# Nanobody mutants against a YceI-like domain protein

The target is a lipid/polyisoprenoid-binding YceI-like domain-containing protein.

Target sequence: MKNFNSKLSVAAFAILFSLLSFSHSGQAQSVEVDVKLTPAGDFVAKTTDVKGQAFMKDNAVMAKDVVVSLKNLKTGIELRDKHTKKHLEVEKYPEVVLVKAVGKEGKGKGKIKLRGKEKVVEGTYKVSSDHKTLDASFPIQLSDFDITGINYMGVGVNDKVTVRIQLPLKELVATTKNSK

Starting nanobody, numbered sequentially rather than by an antibody scheme: EVQLLESGGGEVQPGGSLRLSCAASGFTFSNSDMSWYRQAPGKQREWVSTIFRVGFTYYAESVKGRFTISRDNAKNTLYLQMSSLRAEDTAVYYCAKGNPDDFPLGGDEDALDYWGQGTLVTVKP

Predicted complex (target, then binder):
């Protein structure tokens, strides 16, 4: 029995090829991770070292190959930055990749590669009123990526963290009839 | 073992309607993304629609506004309501199950792990 390989992409978006055009400066891009400690001491890890953008067409959003560098990840305390990067093995895995993502009506799915592992995540998003930025939020379980045993001064890190990402958004115009 | 069984195909006049069903078993249906594909005679299989486990739906441009994908998790059944049918909609329609470690994005069949046998829809010229 012949298997049909789907080499035909009925692409509703030309997003895959336009990701080679990176936009810098003047556009919002950031990742923030809400890290919870029990019993107290929550902090936010953050970086603006994000390359890529989201696209919107027909009220759906998509992204592919968004790359986040962990090299400049900041936690608010320099010693904690170093400790966190060691737990993430940043020298071996310096980047987190959003391989692909899709969303509609404020809900979405993404596939992320973190520490050499790929996992599907689900979350929510909002588009700015000017349609130029996308803010998404999704939980991850650190243990899904073999990130375990993180401890700061005897206080353990909750396995579930919330990731918030802000990306530039490009609205793709649907095919329209030319006016005469 | 995963099983997907399509039904509801048949002959219909242009402008008519049909509802396809896909009975699913052998997996936790409510945790899966589900898709419809179709293959017209002599053509490559093409993506029609996807419903994600979180509920939102996505359509190929050629069927948008005419087809509605839905699911009933209590009955383990995927549906495709087709209306305003055209001759170019003639095809074998396949139900497909998403890989839990991936999700389909358009025609990316590599994100799908099981397929049904198909049901034929014929729209008379």
């Amino acid at each position: 029995m012949k298997n049909f390989n789907s080499k035909l992409s009925v692409a509703a978006f030309a997003i895959l090829f336009s990701l080679l055009s990176f936009s810098h400066s003047g556009q919002a891009q950031s990742v923030e991770v809400d890290v919870k400690l029990t019993p107290a001491g929550d902090f936010v890890a953050k970086t603006t070292d994000v390359k890529g953008q989201a696209f919107m067409k027909d009220n759906a959003v998509m992204a592919k190959d968004v790359v986040v560098s962990l090299k400049n990840l900041k936690t608010g305390i320099e010693l904690r930055d170093k400790h966190t990067k060691k737990h993430l093995e940043v020298e071996k895995y310096p980047e987190v990749v959003l391989v692909k993502a899709v969303g509609k009506e404020g809900k979405g799915k993404g596939k992320i590669k973190l520490r050499g592992k790929e996992k599907v995540v689900e979350g929510t998003y909002k588009v700015s009123s000017d349609h130029k930025t996308l803010d998404a939020s999704f939980p991850i379980q650190l243990s899904d990526f073999d990130i375990t045993g993180i401890n700061y001064m005897g206080v353990g890190v909750n396995d579930k963290v919330t990731v918030r990402i802000q990306l530039p958004l490009k609205e793709l115009v649907a095919t329209t009839k030319n006016s005469k | 073992e995963v099983q997907l069984l399509e039904s509801g195909g048949g002959e219909v006049q242009p402008g008519g309607s049909l509802r396809l069903s896909c009975a699913a078993s052998g997996f936790t249906f409510s945790n899966s993304d589900m898709s419809w594909y179709r293959q017209a005679p002599g053509k490559q299989r093409e993506w029609v629609s996807t419903i994600f486990r979180v509920g939102f739906t996505y359509y190929a441009e050629s069927v948008k506004g005419r087809f509605t994908i839905s699911r009933d998790n209590a009955k383990n059944t995927l549906y495709l309501q087709m209306s305003s049918l055209r001759a170019e909609d003639t095809a074998v329609y396949y139900c497909a199950k998403g890989n839990p470690d991936d999700f389909p994005l358009g025609g990316d069949e590599d994100a799908l792990d099981y397929w049904g046998q198909g049901t034929l829809v014929t729209v008379k010229p």

All structures and changes in binding described here are predictions, not measurements.

1. F103M, in CDR3 of the starting nanobody, is predicted to impair binding. The original F103 lies against the target's K100, V102, K109, G110, K111 and V120 and makes a backbone hydrogen bond to K100. Valines and the hydrocarbon stems of lysines offer a nonpolar surface, which a flexible methionine may fit less well. The mutant cannot be placed reliably on the target, so its contacts are unknown. The starting design remains the template, the design on which the next mutant is built.

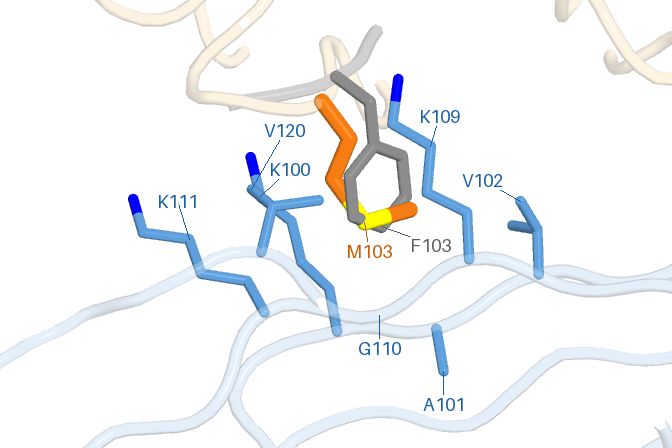
F103M beside target K100, V102, K109, K111 and V120, with the old side chain in gray, the new one in orange and target residues in blue. In every panel, a dashed line is a polar contact in that particular model; some don't hold up in repeat predictions, and the text doesn't count them.

2. F103V/G106P is expected to enhance affinity greatly. The smaller V103 keeps the backbone hydrogen bond to target K100 and still rests against K100, K109 and G110. Further along CDR3, P106 meets target M62, where glycine had no steady contact, while binder L105 leaves M62. Binder Y58 gains contact with target K104 and hydrogen bonds to the backbone of V61 and G103. Proline may stiffen the loop as well as add nonpolar contact, but neither mutation can be credited separately. The double mutant becomes the template.

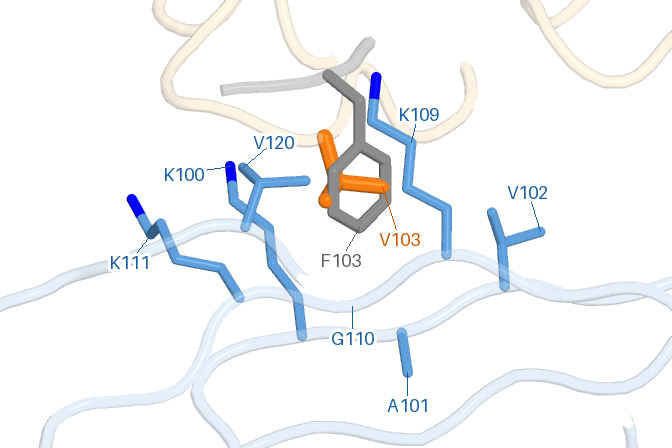
F103V among target K100, V102, K109, G110, K111 and V120.

3. D102A is expected to give a much weaker binder. In the template, this CDR3 aspartate forms salt bridges with target K100 and K111 and also lies against K111. Alanine has no charge to offer either lysine, which probably explains why no dependable binding mode emerges. The template keeps D102.

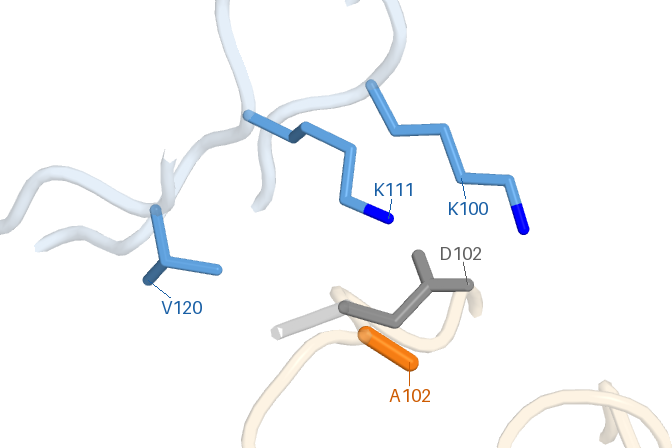
D102A with target K100, K111 and V120.

4. D102S is predicted to impair binding severely. Again, the modelled complex is too uncertain to show contacts. Serine is small and can form hydrogen bonds, but it cannot replace the salt bridges to target K100 and K111. Taken with the alanine mutant, this suggests that the position needs a negative charge and that polarity alone is insufficient.

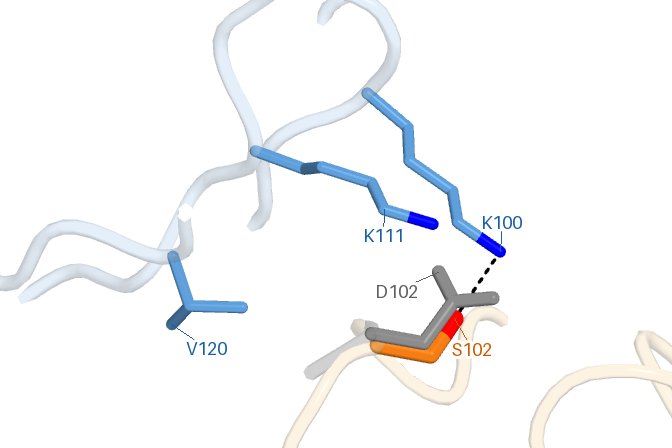
D102S with target K100, K111 and V120.

5. With A111E, the modelled interface deteriorates sharply. Binder A111, in CDR3, only grazes target K100, and the mutant has no reliable placement. An acid near a lysine looks attractive, but binder D102 and D108 already pair with K100. A larger, charged side chain might crowd the loop or repel those aspartates. Alanine stays in the template.

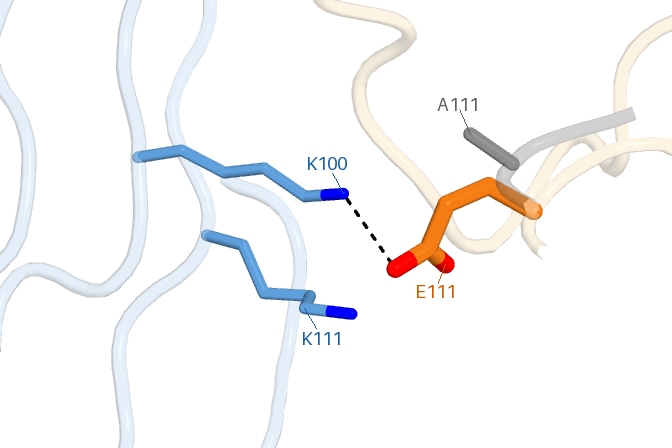
A111E near target K100 and K111.

6. D102E is expected to reduce affinity. Glutamate retains the salt bridges to target K100 and K111 and adds a backbone hydrogen bond to K109, but it no longer lies against K111, and the nanobody shifts on the target. The predicted loss is milder than with alanine or serine. Charge therefore seems to matter most, with the shorter reach of aspartate giving the better fit. The template is unchanged.

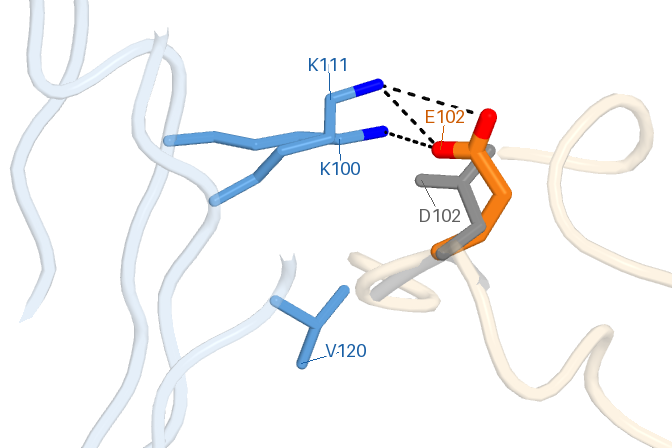
D102E with target K100, K111 and V120, the old binder superimposed on the new pose.

7. Y58F/V103Y is expected to be a far weaker binder. In the template, CDR2 residue Y58 contacts target A60, M62, V102 and K104 and hydrogen-bonds to the backbone of V61 and G103. The mutant removes its hydroxyl and also puts a bulky ring where binder V103 meets target K100, K109 and G110. No trustworthy complex results, and the loss cannot be assigned to either mutation. Neither is kept.

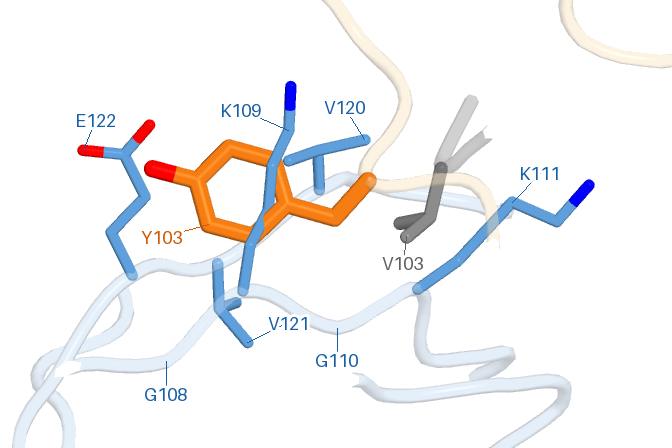
V103Y near target K109, G110, K111, V120 and E122, the mutant superimposed on the earlier design's pose.

8. F52V leaves predicted binding about the same. The CDR2 phenylalanine sits against target V102, whereas valine only brushes K109. Elsewhere, binder V54 reaches target E122 and binder V103 reaches target V102, while binder Y58 loses its contact with A60 and its hydrogen bonds to the target backbone. These gains and losses may offset one another. The template retains F52.

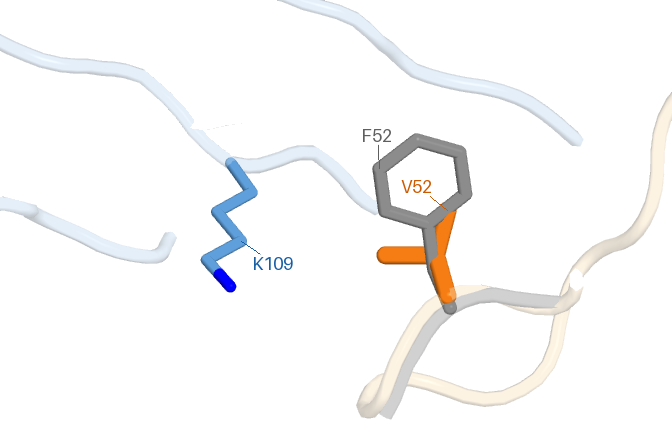
F52V beside target K109, the old binder superimposed on the new pose.

9. F52Y is predicted to improve binding. Tyrosine rests on target V102 just as phenylalanine does, with no hydrogen bond evident for its hydroxyl. The differences lie nearby: binder V54 gains target E122, and binder V103 trades its packing against target K100 for V102 and V120. The benefit may come from a small resettling of the loops, since the contacts of residue 52 itself do not explain it. This mutant is the new template.

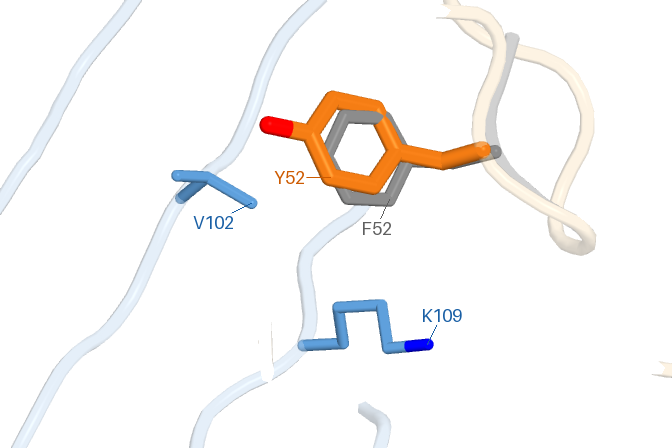
F52Y with target V102 and K109.

10. For D33E/P100I, the modelled interface deteriorates. In CDR1, E33 preserves the salt bridge that aspartate makes with target K109, and in CDR3, I100 has only the same marginal contact with target V120 as proline. However, the nanobody shifts, binder Y58 loses its hydrogen bond to target V61, and binder D102 no longer lies against target K111. The longer acid, the loss of proline's rigidity or both could be responsible. The pair is not carried forward.

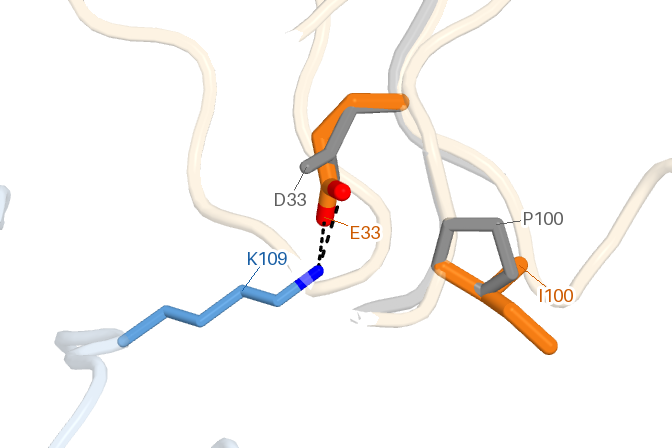
D33E/P100I with target K109, the old binder superimposed on the new pose.

11. Y52F/F56T is expected to reduce affinity substantially. The ring of F56, in CDR2, spans target V102, G103, K104 and K107, whereas threonine merely skims K104 and E105. Binder F52 contacts target V102 and K109, but binder V54 loses target E122, and binder Y58 loses target M62 and the hydrogen bond to V61. Reversing the favorable F52Y mutation probably accounts for some of the drop, and removing the broad F56 surface plausibly adds to it. The template keeps Y52 and F56.

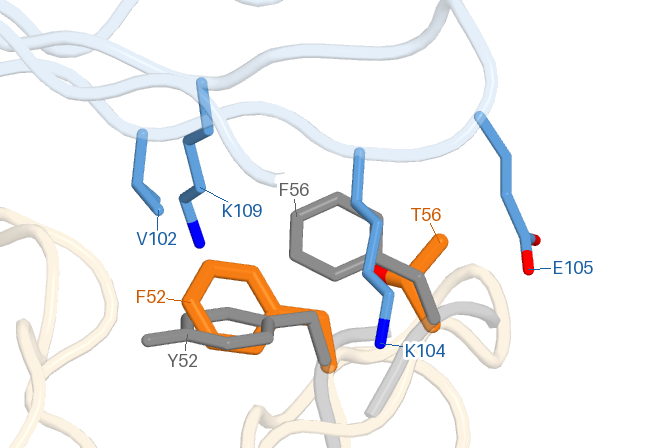
Y52F/F56T with target V102, K104, E105 and K109, the old binder superimposed on the new pose.

12. V54N is predicted to impair binding. This CDR2 valine leans on target E122, while asparagine makes only a glancing contact with K107. Binder Y58 also loses its contact with target K104 and its hydrogen bond to G103. A compact nonpolar side chain may suit this spot better than an amide that finds no hydrogen-bond partner. V54 is retained.

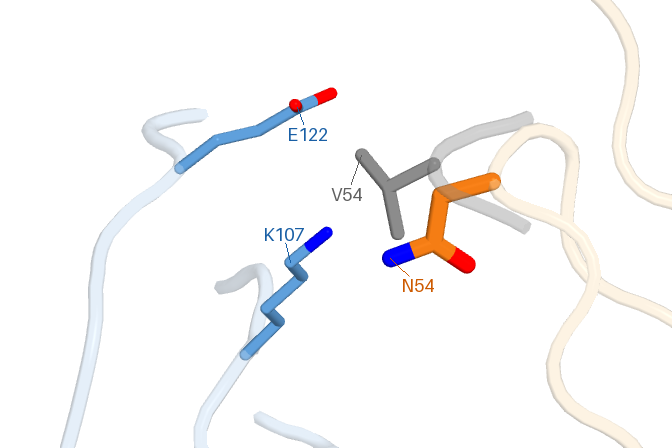
V54N with target K107 and E122.

13. V103L makes little difference to predicted affinity. Both side chains contact target V102, K109 and G110. Leucine exchanges target K111 and V120 for K100 and A101 and makes a backbone hydrogen bond to K100, while binder V54 gains target K109. The site appears to accommodate either branched aliphatic residue, and the template stays with valine.

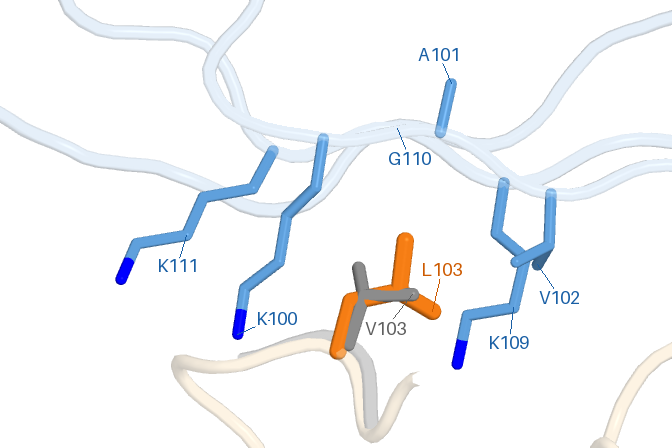
V103L among target K100, A101, V102, K109, G110 and K111, the old binder superimposed on the new pose.

14. Y58L is expected to be a stronger binder. Leucine only lightly touches target A60, M62, V102 and K104, where tyrosine sits closely, and it gives up the hydrogen bonds to the backbone of V61 and G103. Meanwhile, binder V54 gains a backbone hydrogen bond to target K107, and binder V103 exchanges target V102 for K100. The local contacts do not explain the gain, though a smaller side chain may let CDR2 settle more favorably. Y58L joins the template.

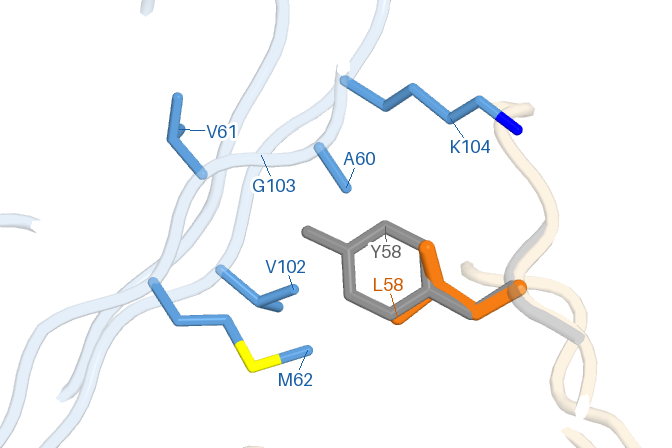
Y58L with target A60, V61, M62, V102, G103 and K104.

15. With V103Q, the modelled interface deteriorates greatly. Glutamine still contacts target K100, K109 and G110, but it loses V120 and the backbone hydrogen bond to K100. Binder D33 no longer lies against target K109, binder R53 now meets that like-charged lysine, and binder F56 loses target K107. Together with methionine and leucine, this suggests that a long, flexible side chain suits the position less well than a branched nonpolar one, especially if its tip is polar. The template keeps V103.

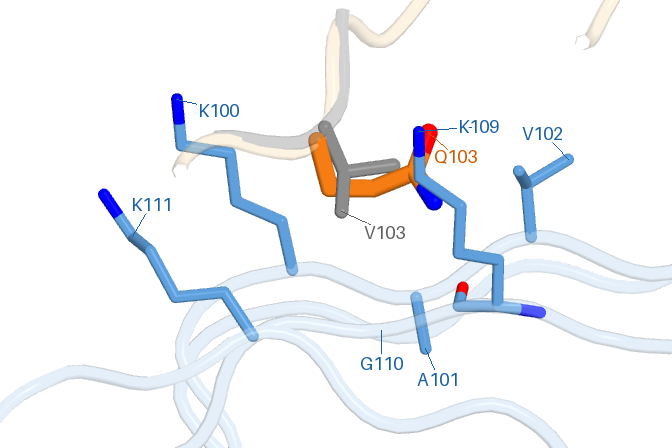
V103Q among target K100, V102, K109, G110 and K111, the old binder superimposed on the new pose.

The best design of the series is mutant 14, which carries F52Y/Y58L/F103V/G106P. It is predicted to bind far better than the starting nanobody, and its interface is modelled with confidence.

Final sequence: EVQLLESGGGEVQPGGSLRLSCAASGFTFSNSDMSWYRQAPGKQREWVSTIYRVGFTLYAESVKGRFTISRDNAKNTLYLQMSSLRAEDTAVYYCAKGNPDDVPLPGDEDALDYWGQGTLVTVKP

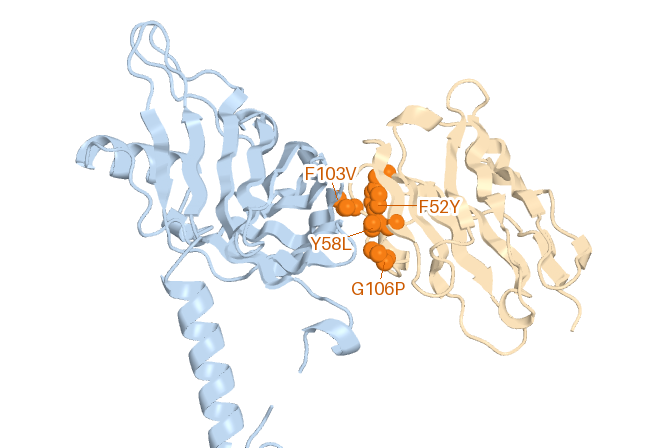
The final complex, with the target in pale blue, the binder in pale orange and the side chains that differ from the start as orange spheres.

On these lysine-rich target strands, the predictions favor a binder that combines short acids with nonpolar contacts. Binder D102 pairs with target K100 and K111 and is the clearest requirement. Binder D108 and D33 pair with target K100 and K109, respectively. Further salt bridges, not probed by mutation, join binder R53 to target E122 and binder K64 to target D58.

In CDR3, the predictions favor valine or leucine at 103, with P106 against target M62, although the proline is assessed only alongside F103V. In CDR2, they favor tyrosine at 52 and probably phenylalanine at 56, both over target V102, along with valine at 54. Leucine is preferred to tyrosine at 58 despite its lighter contact. The changes to avoid are neutralizing or lengthening D102, placing an amide at 54 or 103, using methionine at 103, and adding glutamate at 111 simply because a target lysine is close.